# Side-chain replacements in a minibinder against a Neokomagataea response regulator

The site on this Neokomagataea response regulator posed a problem of mixed chemistry. Hydrophobic side chains lay among acidic residues and beside a loop with exposed backbone, so a binder had to cover nonpolar surface without stranding polar groups. All structures and outcomes described here were computed, not measured.

Target sequence: MTHSRTALVVEDDFIIRLCLTEFLEGEGFSVAEASGLEEVEAILDGGTTFDVLITDYYLTNSTGPEVVSAARKKQPSLPVIYISGNDVAPDGTSPLARHLTKPYALEDVLSAIDALTISSSR

Starting binder, 65 residues: SKAAEVEEIFKPFFEEYKEAREVVKEVIEKLEKMSPSQQEDLIKILRERPRAILKRLIRERRKRQ

The predicted pose of the binder on its target:
Amino acid sequence: MTHSRTALVVEDDFIIRLCLTEFLEGEGFSVAEASGLEEVEAILDGGTTFDVLITDYYLTNSTGPEVVSAARKKQPSLPVIYISGNDVAPDGTSPLARHLTKPYALEDVLSAIDALTISSSR
Amino acid sequence: SKAAEVEEIFKPFFEEYKEAREVVKEVIEKLEKMSPSQQEDLIKILRERPRAILKRLIRERRKRQ
């Protein structure tokens, strides 16, 4: 084992964010946490890069798309998982993004990460 | 009950951390709004590292005060 996968988790609810972080760390990820765009920008300014970004679609003072835009300035092909309620129409055709609808199980998050980061045989 | 499971997980720390009972109340309030699958996920996580998680919860609560 030469490298663990790294994830950025963006969620404004602390208990939900803690659940995601603890779960992913238990799966071997290194996890950075943010509650919104300002914290994401501070992390990105530090030079950290990620294998996946997991973000709520709506945050208290920002949106998931704004977070993704900021992150993709540094990593244009960064895989993303959006977490949303039923009021967001998912884009199921993007190879760089997946949507999970609330409520979700933690295993659904892991499955979505694996789907985004597994190379196609084609 | 799921509330009782959360209390039992953190009960060993009630004497050590003065905020533990308030933190447990907040965790239970959130857990009760979760789906059954998410409740099971949260309880499993809490059982794995209860002291470390309690310390994180206390730290976050102190930030809000």

Replacements were always made in the binder, and residues of the other chain are marked "target". Each round began from the working design, the best so far, and was compared with it.

## Round 1: V27->Y

V27, in helix 2, only grazed target I15. The replacement seemed to hurt predicted binding severely and was discarded. No reliable pose emerged, so the cause was uncertain, although a tyrosine ring may have been too large for the space.

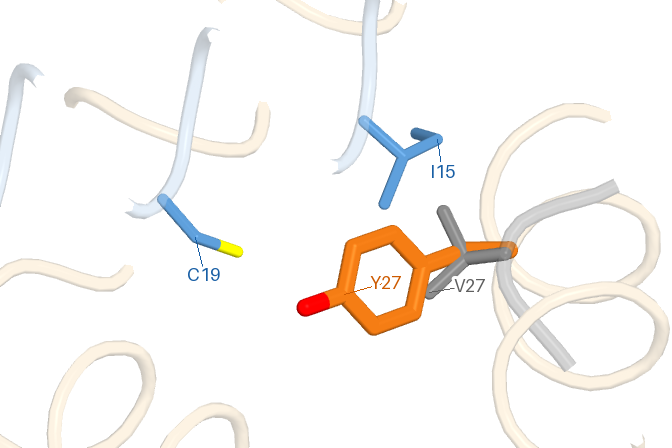
V27->Y near target I15 and C19, with the old side chain gray, the new one orange and target residues blue. Only one of the repeated predictions is pictured each time, with dashes for its possible hydrogen bonds; a bond that most other predictions lack is treated as absent in the text.

## Round 2: S35->N/R49->Q/E60->F

Loop residue S35 lay against target P103, R49 formed a salt bridge with target E22, and E60 in helix 4 rested on target F14. The variant behaved as a badly compromised binder in the model and was dropped. It could not be placed with confidence, and no single replacement could be blamed.

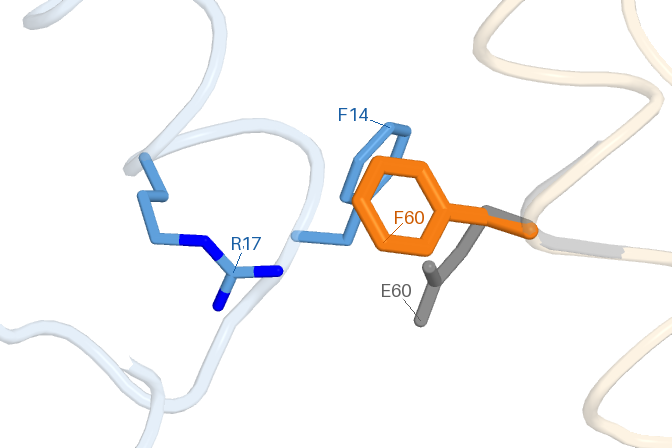
E60->F laid onto the earlier design's pose, near target F14 and R17.

## Round 3: I45->R

I45, in helix 3, covered target C19, E22 and F23. For predicted binding, the replacement was harmful, and isoleucine was retained. Of those partners, arginine kept only E22, without forming a salt bridge. Trading nonpolar cover of C19 and F23 for an unpaired charge probably outweighed the contacts gained elsewhere.

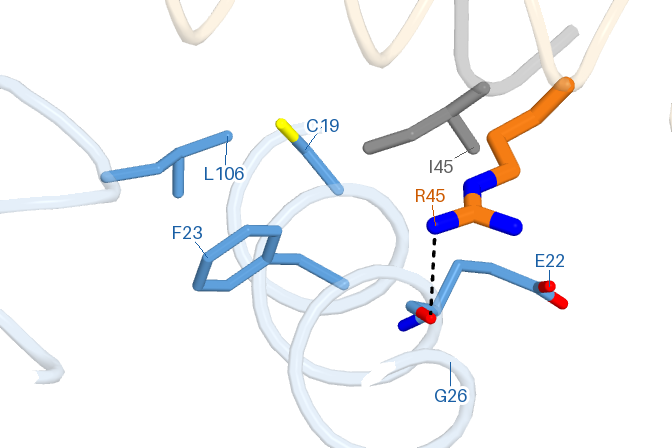
I45->R with target C19, E22, F23, G26 and L106.

## Round 4: Q38->I/L42->M/I53->N

Q38 touched target P103 and hydrogen-bonded to the backbone of target Y104, while L42 met target C19 and I53 met target E22. Predicted binding fell sharply, and the set was rejected. M42 added target I16 and N53 added target L18, but I38 merely leaned on target Y104. The missing hydrogen bond was a plausible cause, though it was not isolated.

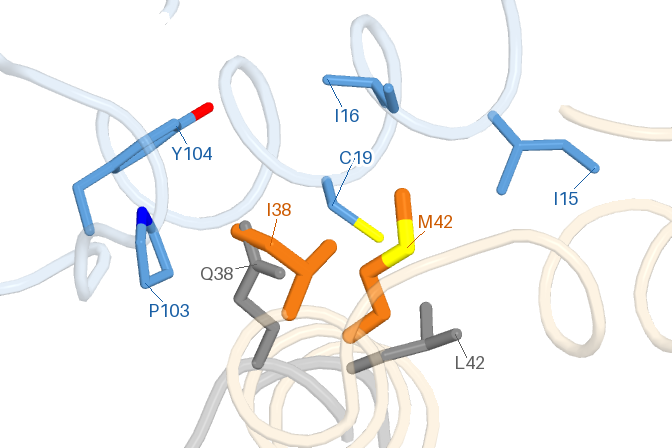
L42->M and Q38->I with target I15, I16, C19, P103 and Y104.

## Round 5: R56->Y

R56, in helix 4, lay on target L18 and formed salt bridges with target E22 and E33. The replacement probably made no real difference to modelled affinity, and R56 stayed. Tyrosine contacted target L18 and E33 and hydrogen-bonded to the latter, which apparently compensated for the lost charge pairing.

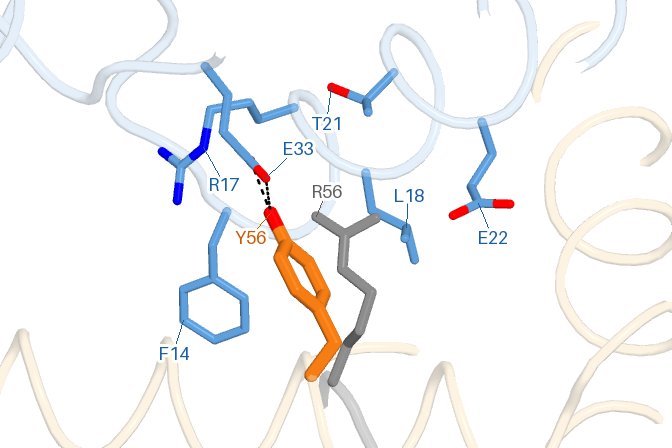
R56->Y with target F14, L18, E22 and E33.

## Round 6: D41->H

D41, in helix 3, touched target L106 and hydrogen-bonded to its backbone. The replacement seemed to help predicted binding and entered the working design.

Histidine spread across target C19, F23 and L106 and hydrogen-bonded to the F23 backbone. Binder S35 and S37 gained bonds to the backbone of target Y104 and L106, respectively, while R56 lost its bridge to target E22. A ring probably suited this largely nonpolar patch better than a carboxylate did.

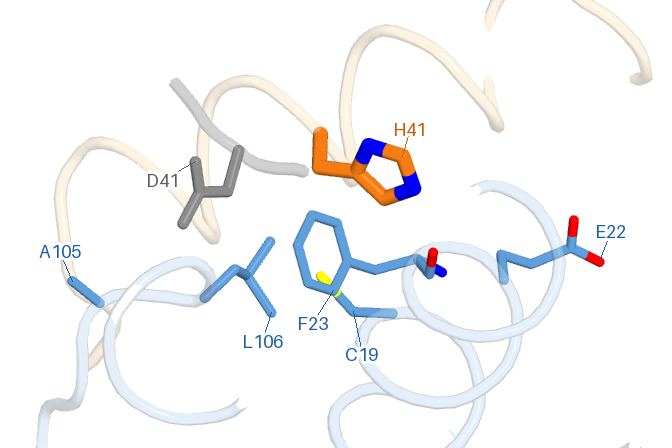
D41->H with target C19, E22, F23, A105 and L106.

## Round 7: S37->V

S37, in helix 3, hydrogen-bonded to target E107 and the backbone of target L106. The variant behaved as a far poorer binder in the prediction and was set aside. Valine, which has no hydroxyl, made neither bond and only brushed target A105, and H41 lost its bond to target F23. The position appeared to need a small polar group.

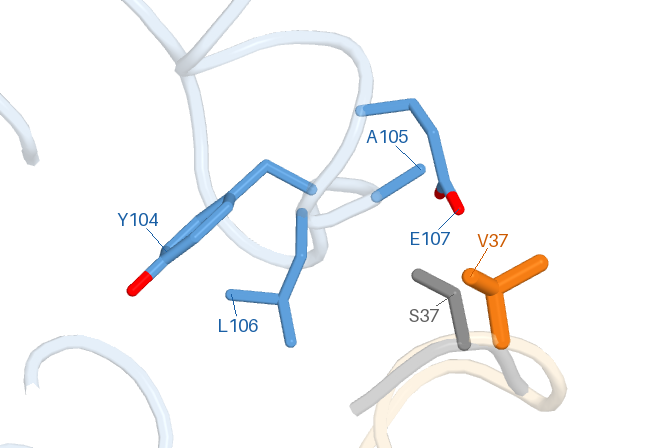
S37->V with target Y104, A105, L106 and E107.

## Round 8: E60->D

E60 rested on target F14. For computed binding, shortening it was beneficial, and D60 was carried forward. Aspartate kept the same contact, R56 recovered its salt bridge with target E22, and L42 slipped off target I15. These small shifts did not clearly explain the gain.

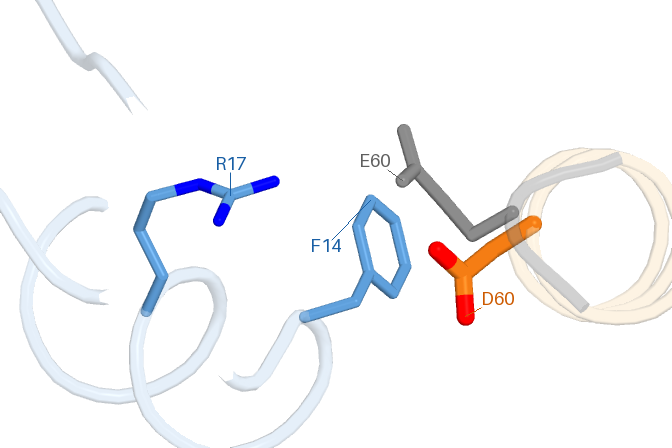
E60->D with target F14 and R17.

## Round 9: K30->V/P36->D/H41->F

K30 lay along target I15 and I16 and formed a salt bridge with target D13. P36 had no steady partner, and H41 contacted target C19, F23 and L106. Predicted binding went up, and all three replacements joined the working design.

V30 kept target I15 and I16 without the salt bridge, and D36 made no lasting contact. F41 lay on target E22, F23 and L106, giving up histidine's backbone bond, while binder V27 and M34 gained target I15 and C19, respectively. Better nonpolar packing was a reasonable explanation, but the credit could not be divided.

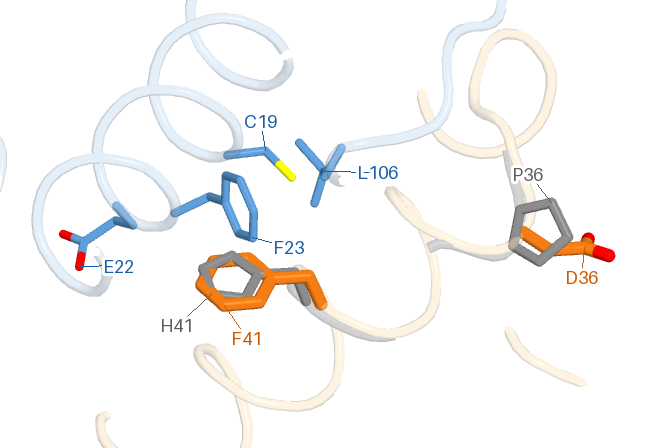
H41->F and P36->D, shown with target C19, E22, F23 and L106.

## Round 10: Q38->N

Q38 now hydrogen-bonded to target Y104 and nestled against it and target L106. The model pointed to a large loss in affinity, so glutamine stayed. No dependable pose was obtained. Because asparagine carries the same amide on a chain one carbon shorter, reach was probably important here.

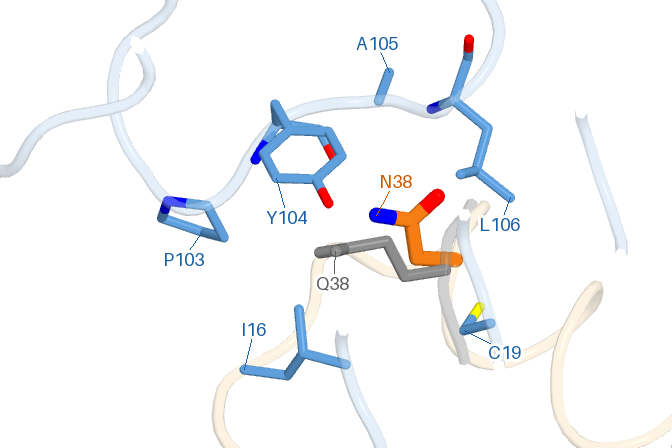
Q38->N laid onto the earlier design's pose, with target I16, C19, P103, Y104 and L106.

## Round 11: F41->Y

F41 sat against target E22, F23 and L106. The added hydroxyl seemed not to matter for predicted binding, and phenylalanine remained. Tyrosine kept those partners, reached target C19 and hydrogen-bonded to the backbone of target E22. The shared ring probably did most of the work, with the new bond perhaps only repaying the cost of shedding water.

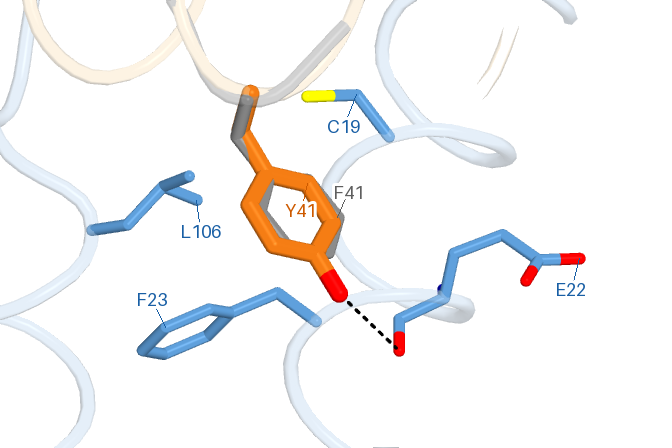
F41->Y with target C19, E22, F23 and L106.

## Round 12: R49->Q

R49 formed a salt bridge from its loop to target E22. The variant was modelled as equivalent to the working design and was not adopted. Glutamine had no stable contact with the target, suggesting that the bridge contributed little. This also made R49->Q a less likely cause of the loss in round 2, although the background had since changed.

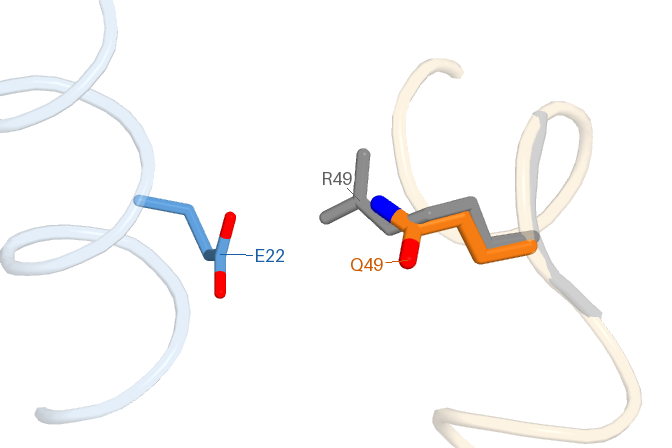
R49->Q with target E22.

## Round 13: K33->I/R49->Y/R56->V

Binder K33 formed a salt bridge with target D13. R49 and R56 both paired with target E22, and R56 also touched target F14. For predicted binding, the combination was very harmful, and it was discarded.

I33 skimmed target I16 and P103, Y49 found no steady partner, and V56 kept only target F14. S37 also lost its bond to the backbone of target L106. Removing these positive charges together, opposite an acidic surface, may have cost more than removing any one.

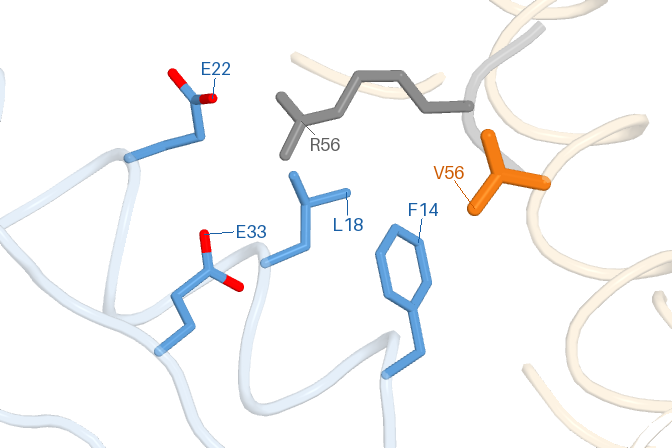
R56->V with target F14, L18, E22 and E33.

## Round 14: R56->W

R56 touched target F14 and paired with target E22. Predicted binding was essentially flat, and arginine was kept. Tryptophan lost the salt bridge but covered target F14 and L18. As in round 5, a large aromatic side chain appeared able to stand in for the charge.

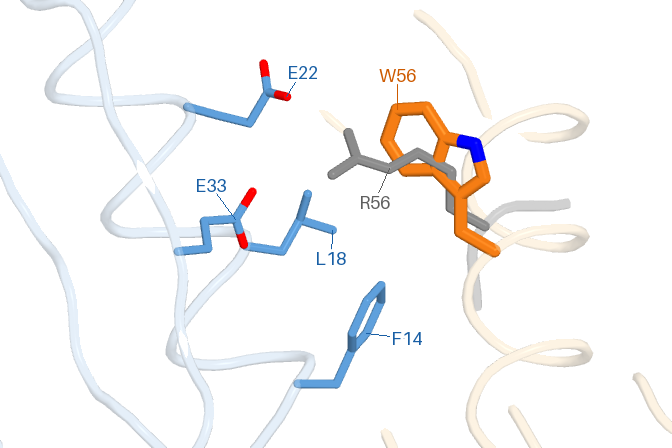
R56->W with target F14, L18, E22 and E33.

## Round 15: V27->A/S35->A/F41->Y

V27 touched target I15, and F41 lay on target E22, F23 and L106. S35 met target P103 and hydrogen-bonded to the backbone of target Y104. The computed result was a steep loss in affinity, and the set was rejected.

Both alanines kept their nonpolar partners, but A35 lacked the backbone bond and S37 lost its bond to target E107. Y41 repeated its contacts from round 11, where it was neutral. Suspicion therefore fell on the alanines, particularly the loss of the serine hydroxyl.

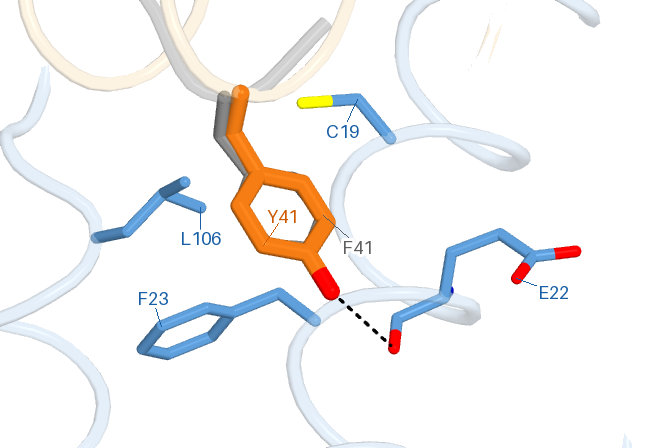
F41->Y with target C19, E22, F23 and L106.

## Round 16: Q38->M/R56->N/D60->P

Q38 hydrogen-bonded to target Y104 and touched target L106. R56 paired with target E22, and both it and D60 contacted target F14. The replacements seemed to hurt predicted binding greatly and were dropped.

M38 touched target I16, C19, Y104 and L106 but made no hydrogen bond, and binder M34 lost target I16 and C19. N56 kept only target F14, and P60 lost steady contact. The missing polar bonds or a proline distorting helix 4 could each have contributed.

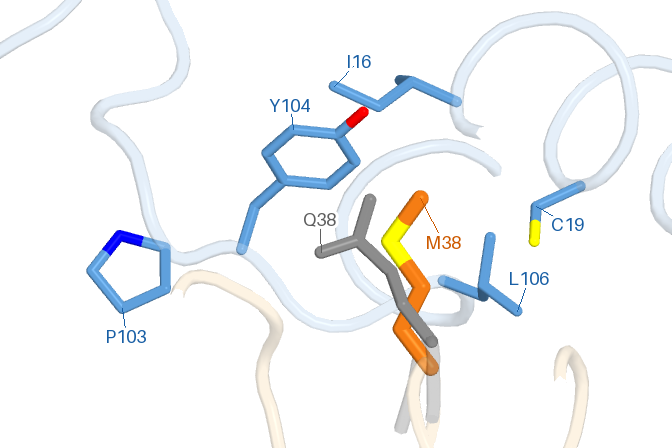
Q38->M with target I16, C19, P103, Y104 and L106.

## Round 17: L57->I

L57, in helix 4, lay against target F14 and I15. The variant behaved much like the working design in the model, so leucine stayed. Isoleucine kept both partners, suggesting that this patch accepted either branching pattern in a hydrophobe of this size.

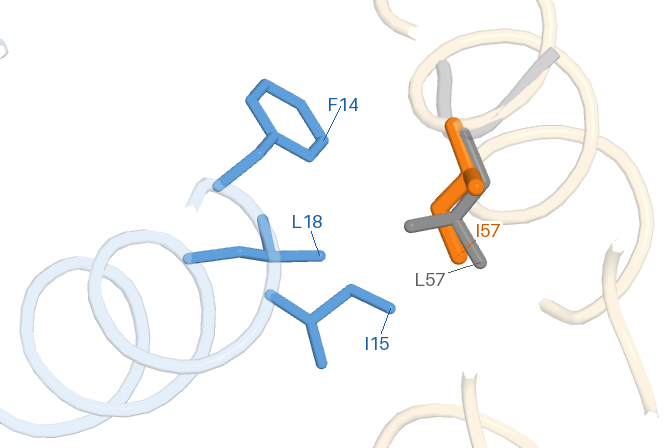
L57->I with target F14, I15 and L18.

## Round 18: M34->R/L42->F/R56->V

Loop residue M34 covered target I15, I16 and C19, while L42 only grazed target I15 and C19. R56 touched target F14 and paired with target E22. For predicted binding, the combination was severely harmful, and it was not kept.

R34 retained only target I16 and brought its charge close to target K102. F42 contacted target I15, L18 and C19, and V56 lost the salt bridge. Charge repulsion and reduced nonpolar cover at position 34 were plausible causes, but neither was isolated.

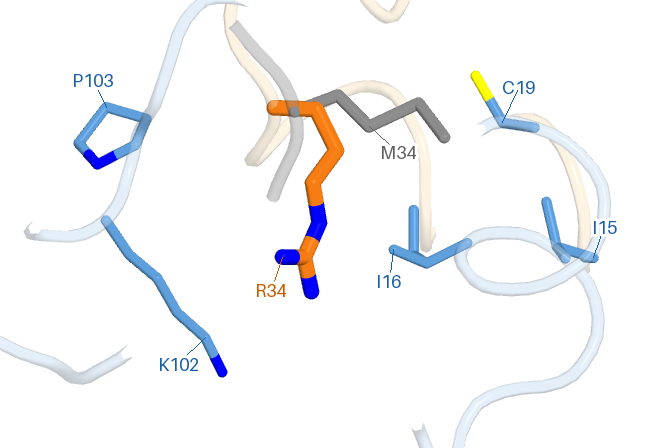
M34->R with target I15, I16, C19, K102 and P103.

## The best design

The best design was that of round 9, carrying K30->V/P36->D/D41->F/E60->D. It was predicted to bind far better than the starting design, with a confidently modelled interface.

Final sequence: SKAAEVEEIFKPFFEEYKEAREVVKEVIEVLEKMSDSQQEFLIKILRERPRAILKRLIRDRRKRQ

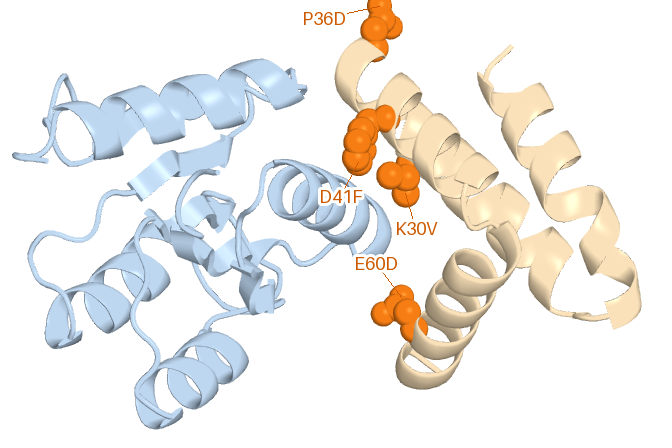
The final complex, with the target pale blue, the binder pale orange and side chains that differ from the start as orange spheres.

## What the target wants from a binder

The predictions favored nonpolar cover of target F14, I15, I16 and C19, supplied by binder V27, V30, M34 and L57, with isoleucine equally acceptable at 57. Against target F23 and L106, they favored a ring at position 41: histidine outperformed aspartate, and phenylalanine and tyrosine were equivalent.

Along target P103 to E107, the preference was for precisely sized hydrogen-bonding side chains: S37, Q38 and, on less direct evidence, S35. Binder K33, R49 and R56 paired with target D13 and E22, but glutamine was tolerated at 49, as was tyrosine or tryptophan at 56. Aspartate was favored over glutamate at 60, for unclear reasons.

The predictions argued against tyrosine at 27, arginine at 45, valine at 37 and a shorter amide at 38. Combined replacements also cautioned against a positive charge near target K102, proline at 60, small side chains at 56 and removing several salt bridges at once.